# Redesigning a minibinder against a Pseudomonadaceae ATPase

We start with a 71-residue minibinder, modelled lying against a largely helical surface of an ATPase from Pseudomonadaceae. Our target sequence may be just one domain of that enzyme.

Target: MKAETFDYLLEWTSDLHTIIADCLEQAITPDTDQRSRWLMEYVAGHERDIARKVDQFRAQAGKAESRTWLYEHIGEDLPPRARWELSFVGKDFNEINEQLFELHGQLIEVYTSMTGRAAIPAAAELMRNMLALEQGETRRLAEQCGRLQDL

Starting binder: DLRLPPGMSYREKVEELRRYIIESIEELEKEGGDPDKIEALIELLEMLKENAGSGNILLLFMVIDFVAPIL

Computed backbone of the complex, before any changes:
């Protein structure tokens, strides 16, 4: 798999984390119970921090130009990114928790698959570093969600 | 074009996406398209094959988001 494809995966990953954060924030209403509000606010901030870390990995890989080239080369009217049907509206604390960990587990599976497909040592190292990042951030999330669970 | 209506099961979505990618590869080959694009599409097909039963909807979204800009 080409280095340009891995850079696009990192962009896609950063966008995913930003979208998760946006969807969490959009689901908070005056009727949201306090514990669920704390969870959603914490996780939204956490997801934005992950997006920033992913962008830092991309900058270290030096591939921001490859992202721009890909979009410009394909055309001006790119189809919208596939709508990730992510909604936290009307969900209780446990439902939000389950959905978040399902999403993160699926993302970890994506990076596990991509790590196995990286033939170039530098690409394999990049994918292992991303897998470690996603696994570590998921553990941090689990610790904080556990604390909120006890409230 | 690619159509994945909401009532489509995970496996049906995988099969539809595979068919779309295969057709896209064939079109690129006929037109003498960029071999790097063809290689990327082939890798996406292999990922779909390996994950045909996984239920991993994020992997599907990742593939869809890769296919559109490649073409």
């Amino acid at each position: 798999m080409k280095a340009e494809t891995f850079d696009y995966l990192l962009e896609w990953t950063s966008d995913l984390h930003t979208i998760i954060a946006d969807c969490l924030e959009q689901a908070i209403t005056p009727d949201t119970d306090q514990r669920s509000r704390w969870l959603m606010e914490y996780v939204a901030g956490h997801e934005r921090d992950i997006a920033r870390k992913v962008d830092q990995f991309r900058a270290q890989a030096g591939k921001a130009e490859s992202r721009t080239w890909l979009y410009e080369h394909i055309g001006e009217d790119l189809p919208p990114r596939a709508r990730w049907e992510l909604s936290f509206v009307g969900k209780d604390f446990n439902e939000i928790n389950e959905q978040l960990f399902e999403l993160h587990g699926q993302l970890i599976e994506v990076y596990t698959s991509m790590t196995g497909r990286a033939a170039i040592p530098a690409a394999a190292e990049l994918m292992r570093n991303m897998l470690a990042l996603e696994q570590g951030e998921t553990r941090r999330l689990a610790e904080q969600c556990g604390r909120l669970q006890d409230l | 074009d690619l159509r994945l209506p909401p009532g489509m099961s995970y496996r049906e979505k995988v099969e539809e996406l595979r068919r779309y990618i295969i057709e896209s590869i064939e079109e690129l080959e006929k037109e003498g398209g960029d071999p790097d694009k063809i290689e990327a599409l082939i890798e996406l097909l292999e990922m779909l094959k390996e994950n045909a039963g996984s239920g991993n909807i994020l992997l599907l979204f990742m593939v869809i988001d890769f296919v559109a800009p490649i073409l």

The binder uses two helices. Its third helix lays Leu58, Leu59, Phe61, Met62 and Phe66 across a hydrophobic stretch of the target that includes Tyr8, Leu9, Trp12, Trp84, Leu107 and Val110. Its second helix brings acidic side chains to the target's Lys2 and Arg117.

All the structures and binding changes we discuss are predictions, and none has been measured. Each design is built from the best one so far, which we call the baseline, and compared with it. Changes always refer to binder residues.

## Glutamate 50 to aspartate, aspartate 65 to glutamine, isoleucine 70 to methionine

With these three changes, predicted affinity falls sharply. In the baseline, Glu50 forms a salt bridge with the target's Arg117, Asp65 hydrogen-bonds to its Tyr8 and Trp12, and Ile70 has no lasting partner. The new design cannot be placed reliably. Shortening one acid or neutralizing the other might be responsible, but we cannot separate them.

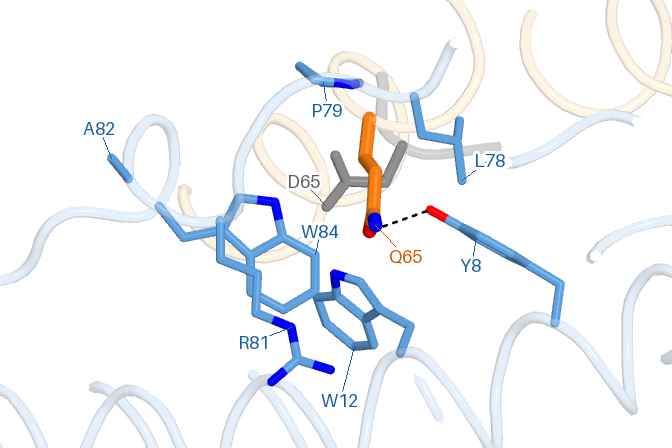
Aspartate 65 to glutamine near target Tyr8, Trp12 and Trp84, with the old side chain gray, the new one orange and target residues blue. Each close-up shows one of several predicted models, with close polar atoms joined by dashes; the description keeps to bonds found in a majority of the models.

## Aspartate 36 to glutamate, glutamate 39 to threonine, methionine 62 to tyrosine

This design is a much poorer predicted binder, and its position on the target is uncertain. Asp36 normally pairs with the target's Lys2, Glu39 is essentially free, and Met62 rests against the target's Leu9 and Trp12. Burying a tyrosine hydroxyl there could be costly, though the other changes may contribute.

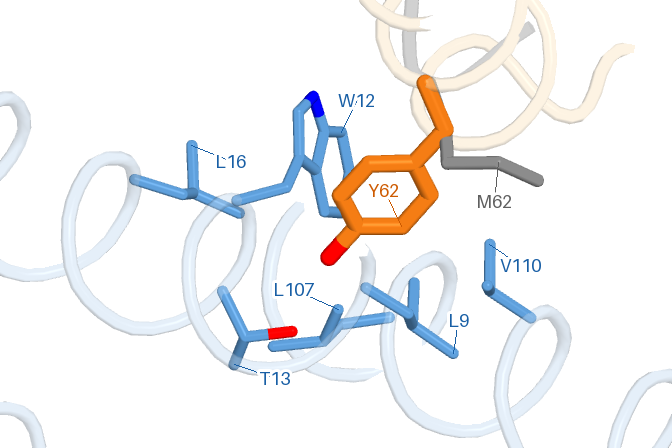
Methionine 62 to tyrosine, overlaid on the baseline pose, near target Leu9, Trp12 and Val110.

## Aspartate 36 to serine

With serine here, predicted affinity holds steady. The salt bridge to the target's Lys2 disappears and the serine only grazes that residue, so this ion pair seems to contribute little. We keep the aspartate.

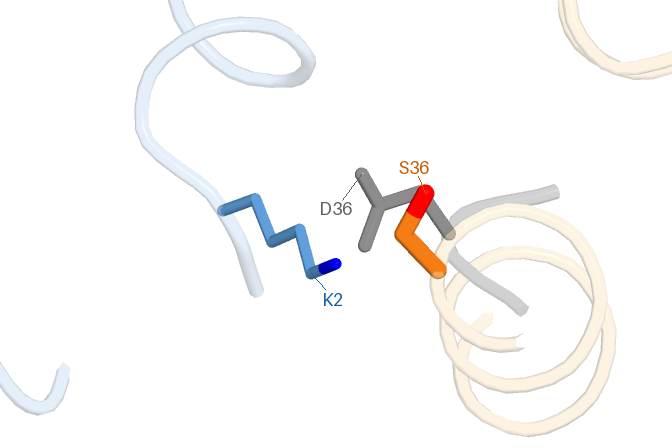
Aspartate 36 to serine beside target Lys2.

## Phenylalanine 66 to histidine

Histidine brings a large predicted loss. Phe66, in the third helix, lies against the target's Thr5, Tyr8 and Leu9, whereas the variant finds no dependable placement. Histidine keeps a ring but adds polar nitrogens, which probably suit this greasy patch badly.

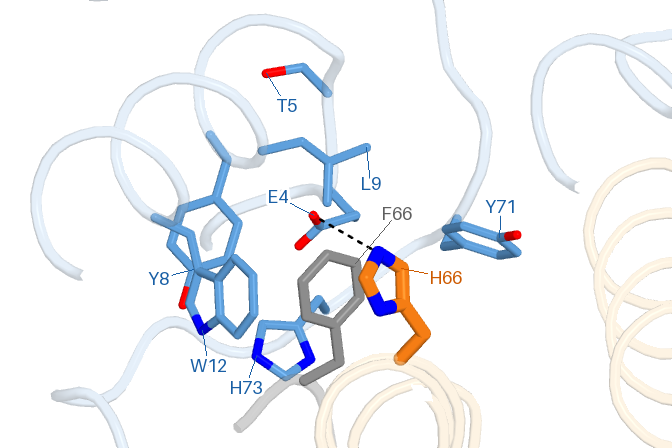
Phenylalanine 66 to histidine near target Thr5, Tyr8 and Leu9.

## Proline 69 to lysine

Lysine leaves the modelled interface about as good as before. Pro69, in the binder's tail, touches the target's Tyr8 and Ile74. Lysine keeps only Tyr8, which the binder's Asp65 now also leans against. The position appears tolerant, and the baseline stands.

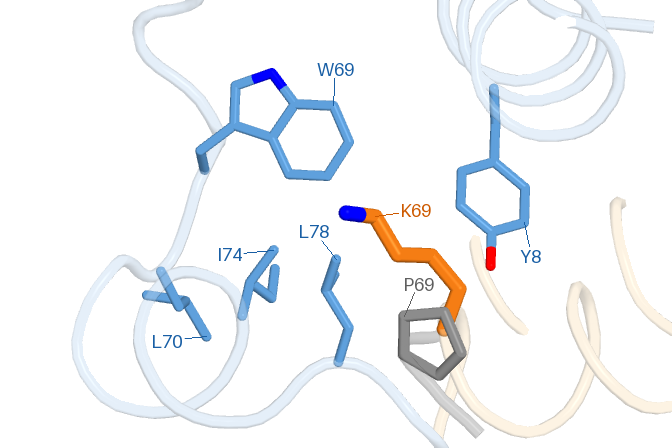
Proline 69 to lysine near target Tyr8 and Ile74.

## Phenylalanine 61 to glutamate

Predicted affinity decreases steeply with glutamate. Phe61 sits against the target's Trp84, and without it the binder has no well-defined position. A charged carboxylate is likely a poor substitute for a broad, nonpolar ring beside tryptophan.

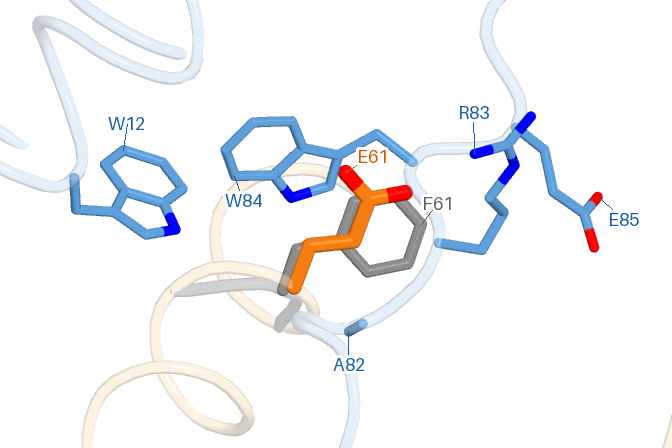
Phenylalanine 61 to glutamate, overlaid on the baseline pose, near target Trp12 and Trp84.

## Glutamate 43 to leucine, methionine 62 to lysine, leucine 71 to phenylalanine

The modelled interface deteriorates badly, leaving the binder's placement unresolved. Leucine cannot make Glu43's salt bridge with the target's Arg117, and lysine puts a charge where Met62 meets the target's Leu9 and Trp12. Either could hurt. Leu71 has no regular contact to lose.

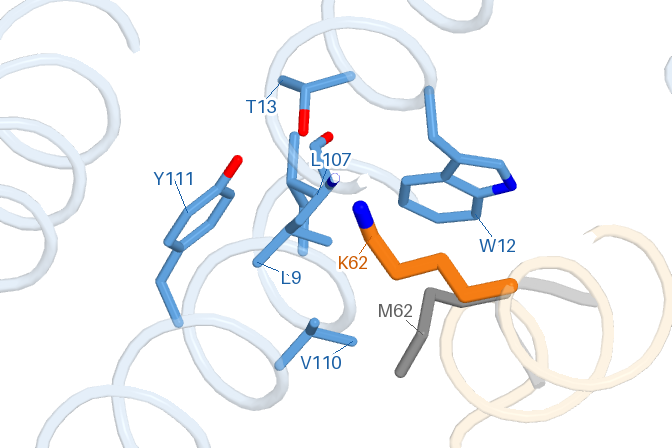
Methionine 62 to lysine, overlaid on the baseline pose, near target Leu9, Trp12 and Leu107.

## Phenylalanine 61 to glutamate, phenylalanine 66 to tyrosine, leucine 71 to methionine

Together these give a heavy predicted loss and no trustworthy arrangement. Both rings that meet the target, at Trp84 and around Tyr8, are altered. Glutamate 61 does comparable damage alone, so we learn little about the other two changes.

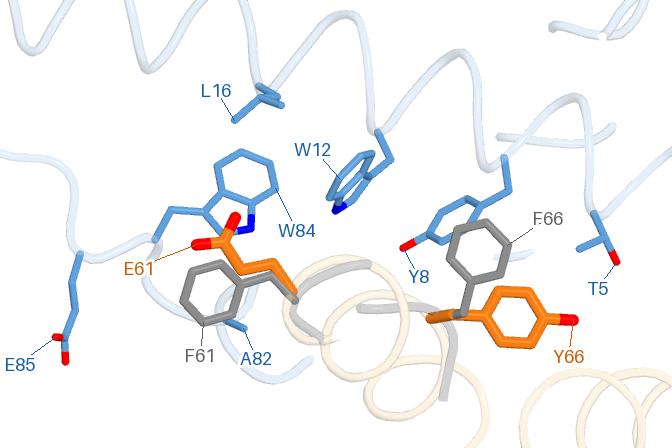
Phenylalanine 66 to tyrosine and phenylalanine 61 to glutamate, overlaid on the baseline pose, near target Tyr8, Trp12 and Trp84.

## Methionine 62 to phenylalanine

With phenylalanine, predicted affinity rises. The ring keeps methionine's contacts with the target's Leu9 and Trp12 and adds Tyr8. Elsewhere on the binder, Leu58 gains a backbone hydrogen bond with the target's Gln106 and Glu39 reaches Lys2, while Phe66 lets go of Leu9 and Pro69 of Tyr8.

A larger, entirely nonpolar side chain plausibly fills this site better. That fits the earlier tyrosine and lysine designs, although neither tests its change alone. This becomes our baseline.

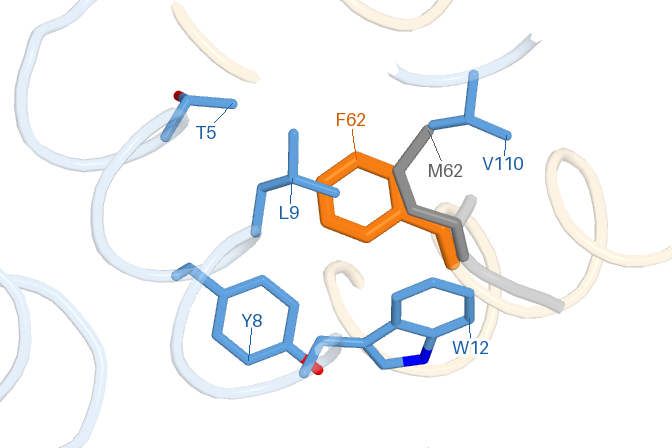
Methionine 62 to phenylalanine among target Tyr8, Leu9 and Trp12.

## Leucine 59 to tyrosine

Tyrosine makes a far poorer predicted binder. It keeps leucine's contact with the target's Val110 and even adds a hydrogen bond to Ser113. However, the binder's Phe62 trades Tyr8 for Met114, and the recent contacts with Gln106 and Lys2 vanish. The bulkier ring may nudge its neighbours out of place, though the contacts do not fully explain so large a loss.

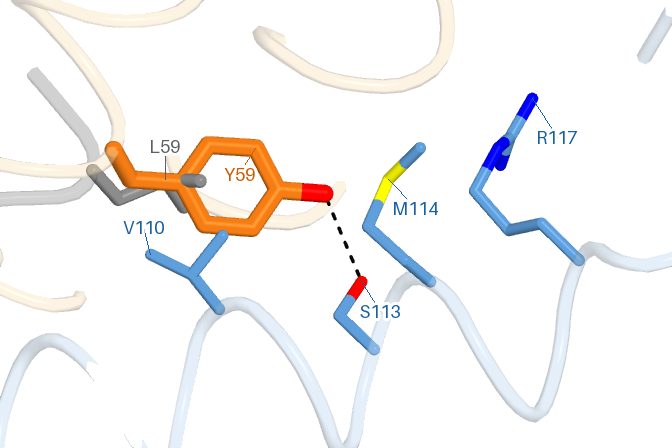
Leucine 59 to tyrosine near target Val110 and Ser113.

## Aspartate 36 to glutamine, glutamate 46 to glutamine, phenylalanine 66 to glutamate

Predicted affinity falls a long way, and no clear binding position emerges. Asp36's bridge to the target's Lys2 looked dispensable earlier, and Glu46 only brushes Arg117. Suspicion therefore rests on the charge replacing Phe66 against the target's Thr5, Tyr8 and Leu70.

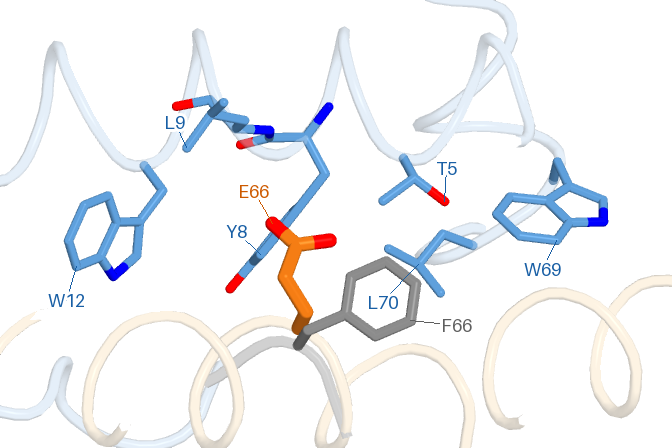
Phenylalanine 66 to glutamate, overlaid on the baseline pose, near target Thr5, Tyr8 and Leu70.

## Phenylalanine 61 to asparagine

Asparagine causes a large decrease in predicted affinity, again without a reliable placement. Since a neutral amide fares much like glutamate, charge is unlikely to be the whole problem. Both remove the ring that covers the target's Trp84.

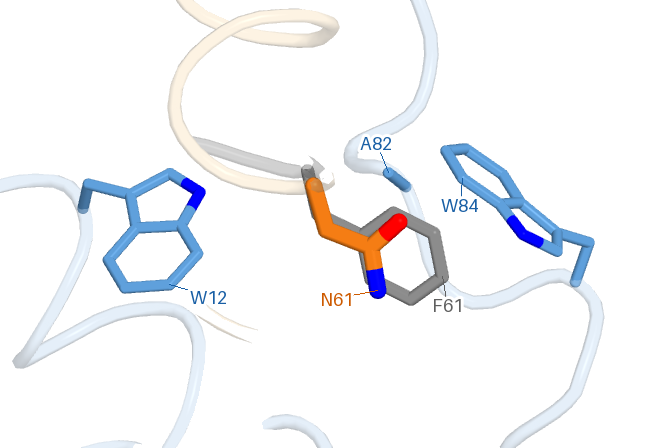
Phenylalanine 61 to asparagine, overlaid on the baseline pose, near target Trp12 and Trp84.

## Glutamate 46 to lysine, leucine 58 to aspartate, phenylalanine 62 to valine

The outcome is a severe predicted loss, with the complex poorly defined. Aspartate puts a charge where Leu58 nestles among the target's Trp12, Leu16, Leu103 and Leu107. Valine shrinks the contact surface at 62, and lysine brings a like charge near the target's Arg117. Any of these could matter.

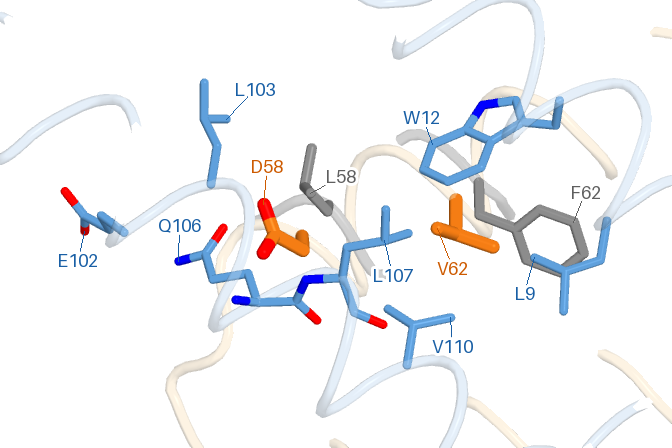
Leucine 58 to aspartate and phenylalanine 62 to valine, overlaid on the baseline pose, near target Leu9, Trp12, Leu103 and Leu107.

## Phenylalanine 66 to leucine

Predicted affinity is essentially unchanged with leucine. It holds the target's Thr5 and Tyr8 but gives up Leu70, and a few other contacts reshuffle. Set beside histidine, this suggests that position 66 needs hydrophobicity more than a ring. Phe66 stays in the baseline.

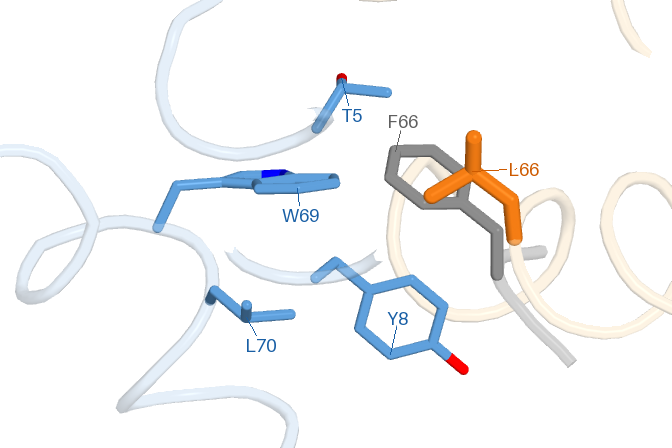
Phenylalanine 66 to leucine near target Thr5, Tyr8 and Leu70.

## Aspartate 36 to glutamine, leucine 58 to serine, leucine 59 to methionine

Here the modelled interface deteriorates greatly, and the binder has no settled position. Small, polar serine would leave Leu58's hydrophobic pocket underfilled. That seems the likeliest cause, but Leu59's contact with the target's Val110 and Asp36's with Lys2 are also at stake.

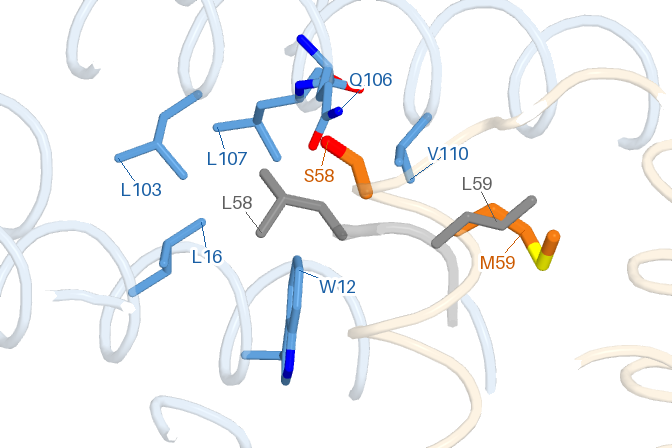
Leucine 58 to serine and leucine 59 to methionine, overlaid on the baseline pose, near target Leu103, Leu107 and Val110.

## Alanine 40 to glutamate

Glutamate yields a predicted gain. Ala40, in the second helix, scarcely reaches the target's Thr5 and Trp69. The longer side chain lies along the target's Met1 and Lys2 and hydrogen-bonds to the Lys2 backbone, probably securing this edge of the interface. The binder's Glu43 also regains its bridge to Arg117, while Glu39 leaves Lys2. We carry Glu40 forward with Phe62.

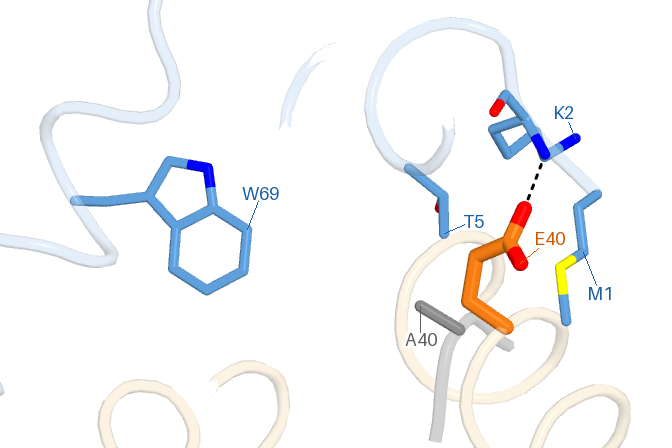
Alanine 40 to glutamate near target Met1, Lys2 and Thr5.

## Leucine 58 to methionine

With methionine, predicted affinity decreases drastically and the placement becomes unreliable. Both residues are hydrophobic, so shape may matter here. The pocket between the target's Trp12, Leu16, Leu103 and Leu107 may prefer a compact, branched side chain to a long, flexible one.

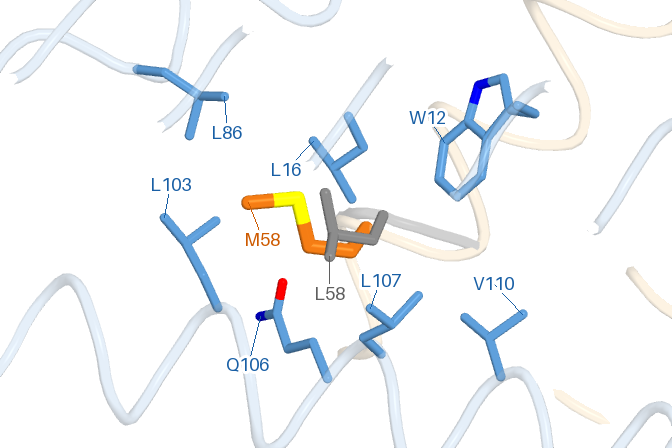
Leucine 58 to methionine, overlaid on the baseline pose, among target Trp12, Leu16, Leu103 and Leu107.

## Glutamate 46 to aspartate, asparagine 51 to phenylalanine, leucine 58 to isoleucine

This combination is a better predicted binder. Asp46 preserves the bridge that Glu46 by now makes with the target's Arg117. Where Asn51 only skims the target's Ser113, Phe51 lies against both Ser113 and Glu109. Ile58 stays in the pocket, exchanging Leu103 for Val110.

The binder also shifts, and its Glu50 and Ile57 gain hydrogen bonds to the target's Ser113 and Gln106, respectively. We cannot credit any single change, and all three enter the baseline.

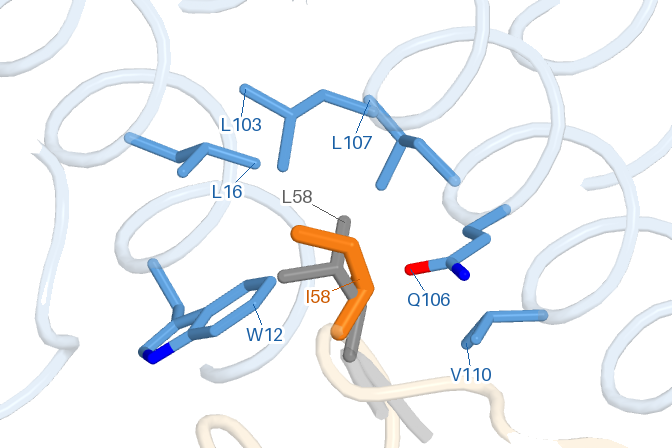
Leucine 58 to isoleucine among target Trp12, Leu16, Leu107 and Val110.

## Aspartate 34 to arginine, isoleucine 57 to lysine, phenylalanine 61 to proline

Predicted affinity falls dramatically, with no credible placement. Asp34 hardly meets the target's Trp69, and Ile57 bonds to Gln106 through its backbone. Proline is the obvious suspect, since it removes the ring against the target's Trp84 and may distort the third helix, but it is not tested alone.

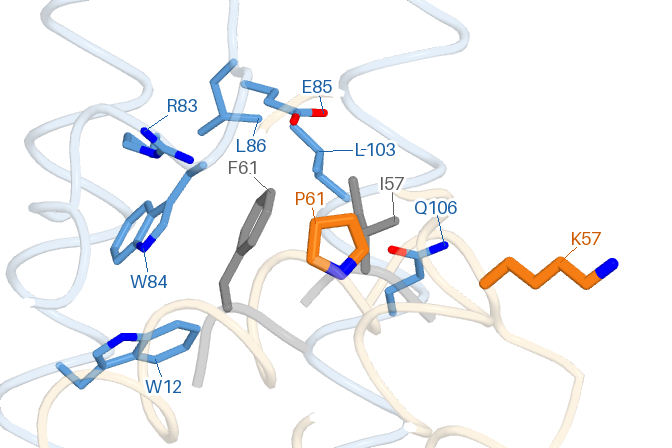
Phenylalanine 61 to proline and isoleucine 57 to lysine, overlaid on the baseline pose, near target Trp84 and Gln106.

## What this target wants from a binder

Our best design carries Glu40, Asp46, Phe51, Ile58 and Phe62. It is a far better predicted binder than the start, and its interface is modelled with confidence.

Final binder: DLRLPPGMSYREKVEELRRYIIESIEELEKEGGDPDKIEELIELLDMLKEFAGSGNIILLFFVIDFVAPIL

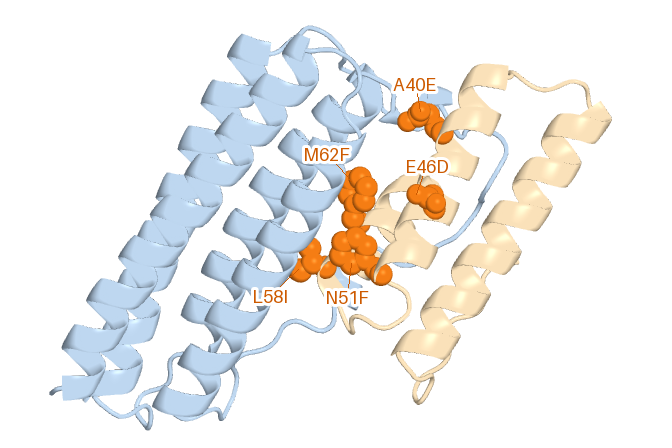
The final complex, with the target pale blue, the binder pale orange and side chains that differ from the start as orange spheres.

The predictions favor a closely fitted hydrophobic face on the third helix. That means branched leucine or isoleucine at 58, phenylalanine at 61 against the target's Trp84, phenylalanine at 62 against its Tyr8, Leu9 and Trp12, and phenylalanine or leucine at 66.

Around that core, they favor Glu40 reaching the target's N-terminus. The best design also has acids at 43, 46 and 50 facing the target's Arg117, Phe51 over its Ser113, and Asp65 hydrogen-bonding to its Trp12 and Trp84, though none of these is tested alone. Positions 36 and 69 appear more forgiving.

The predictions argue against polar or charged side chains at 58, 61, 62 and 66, most directly at 61 and 66. They also disfavor methionine at 58 and tyrosine at 59, a reminder that neither hydrophobicity nor an extra hydrogen bond guarantees a better modelled fit.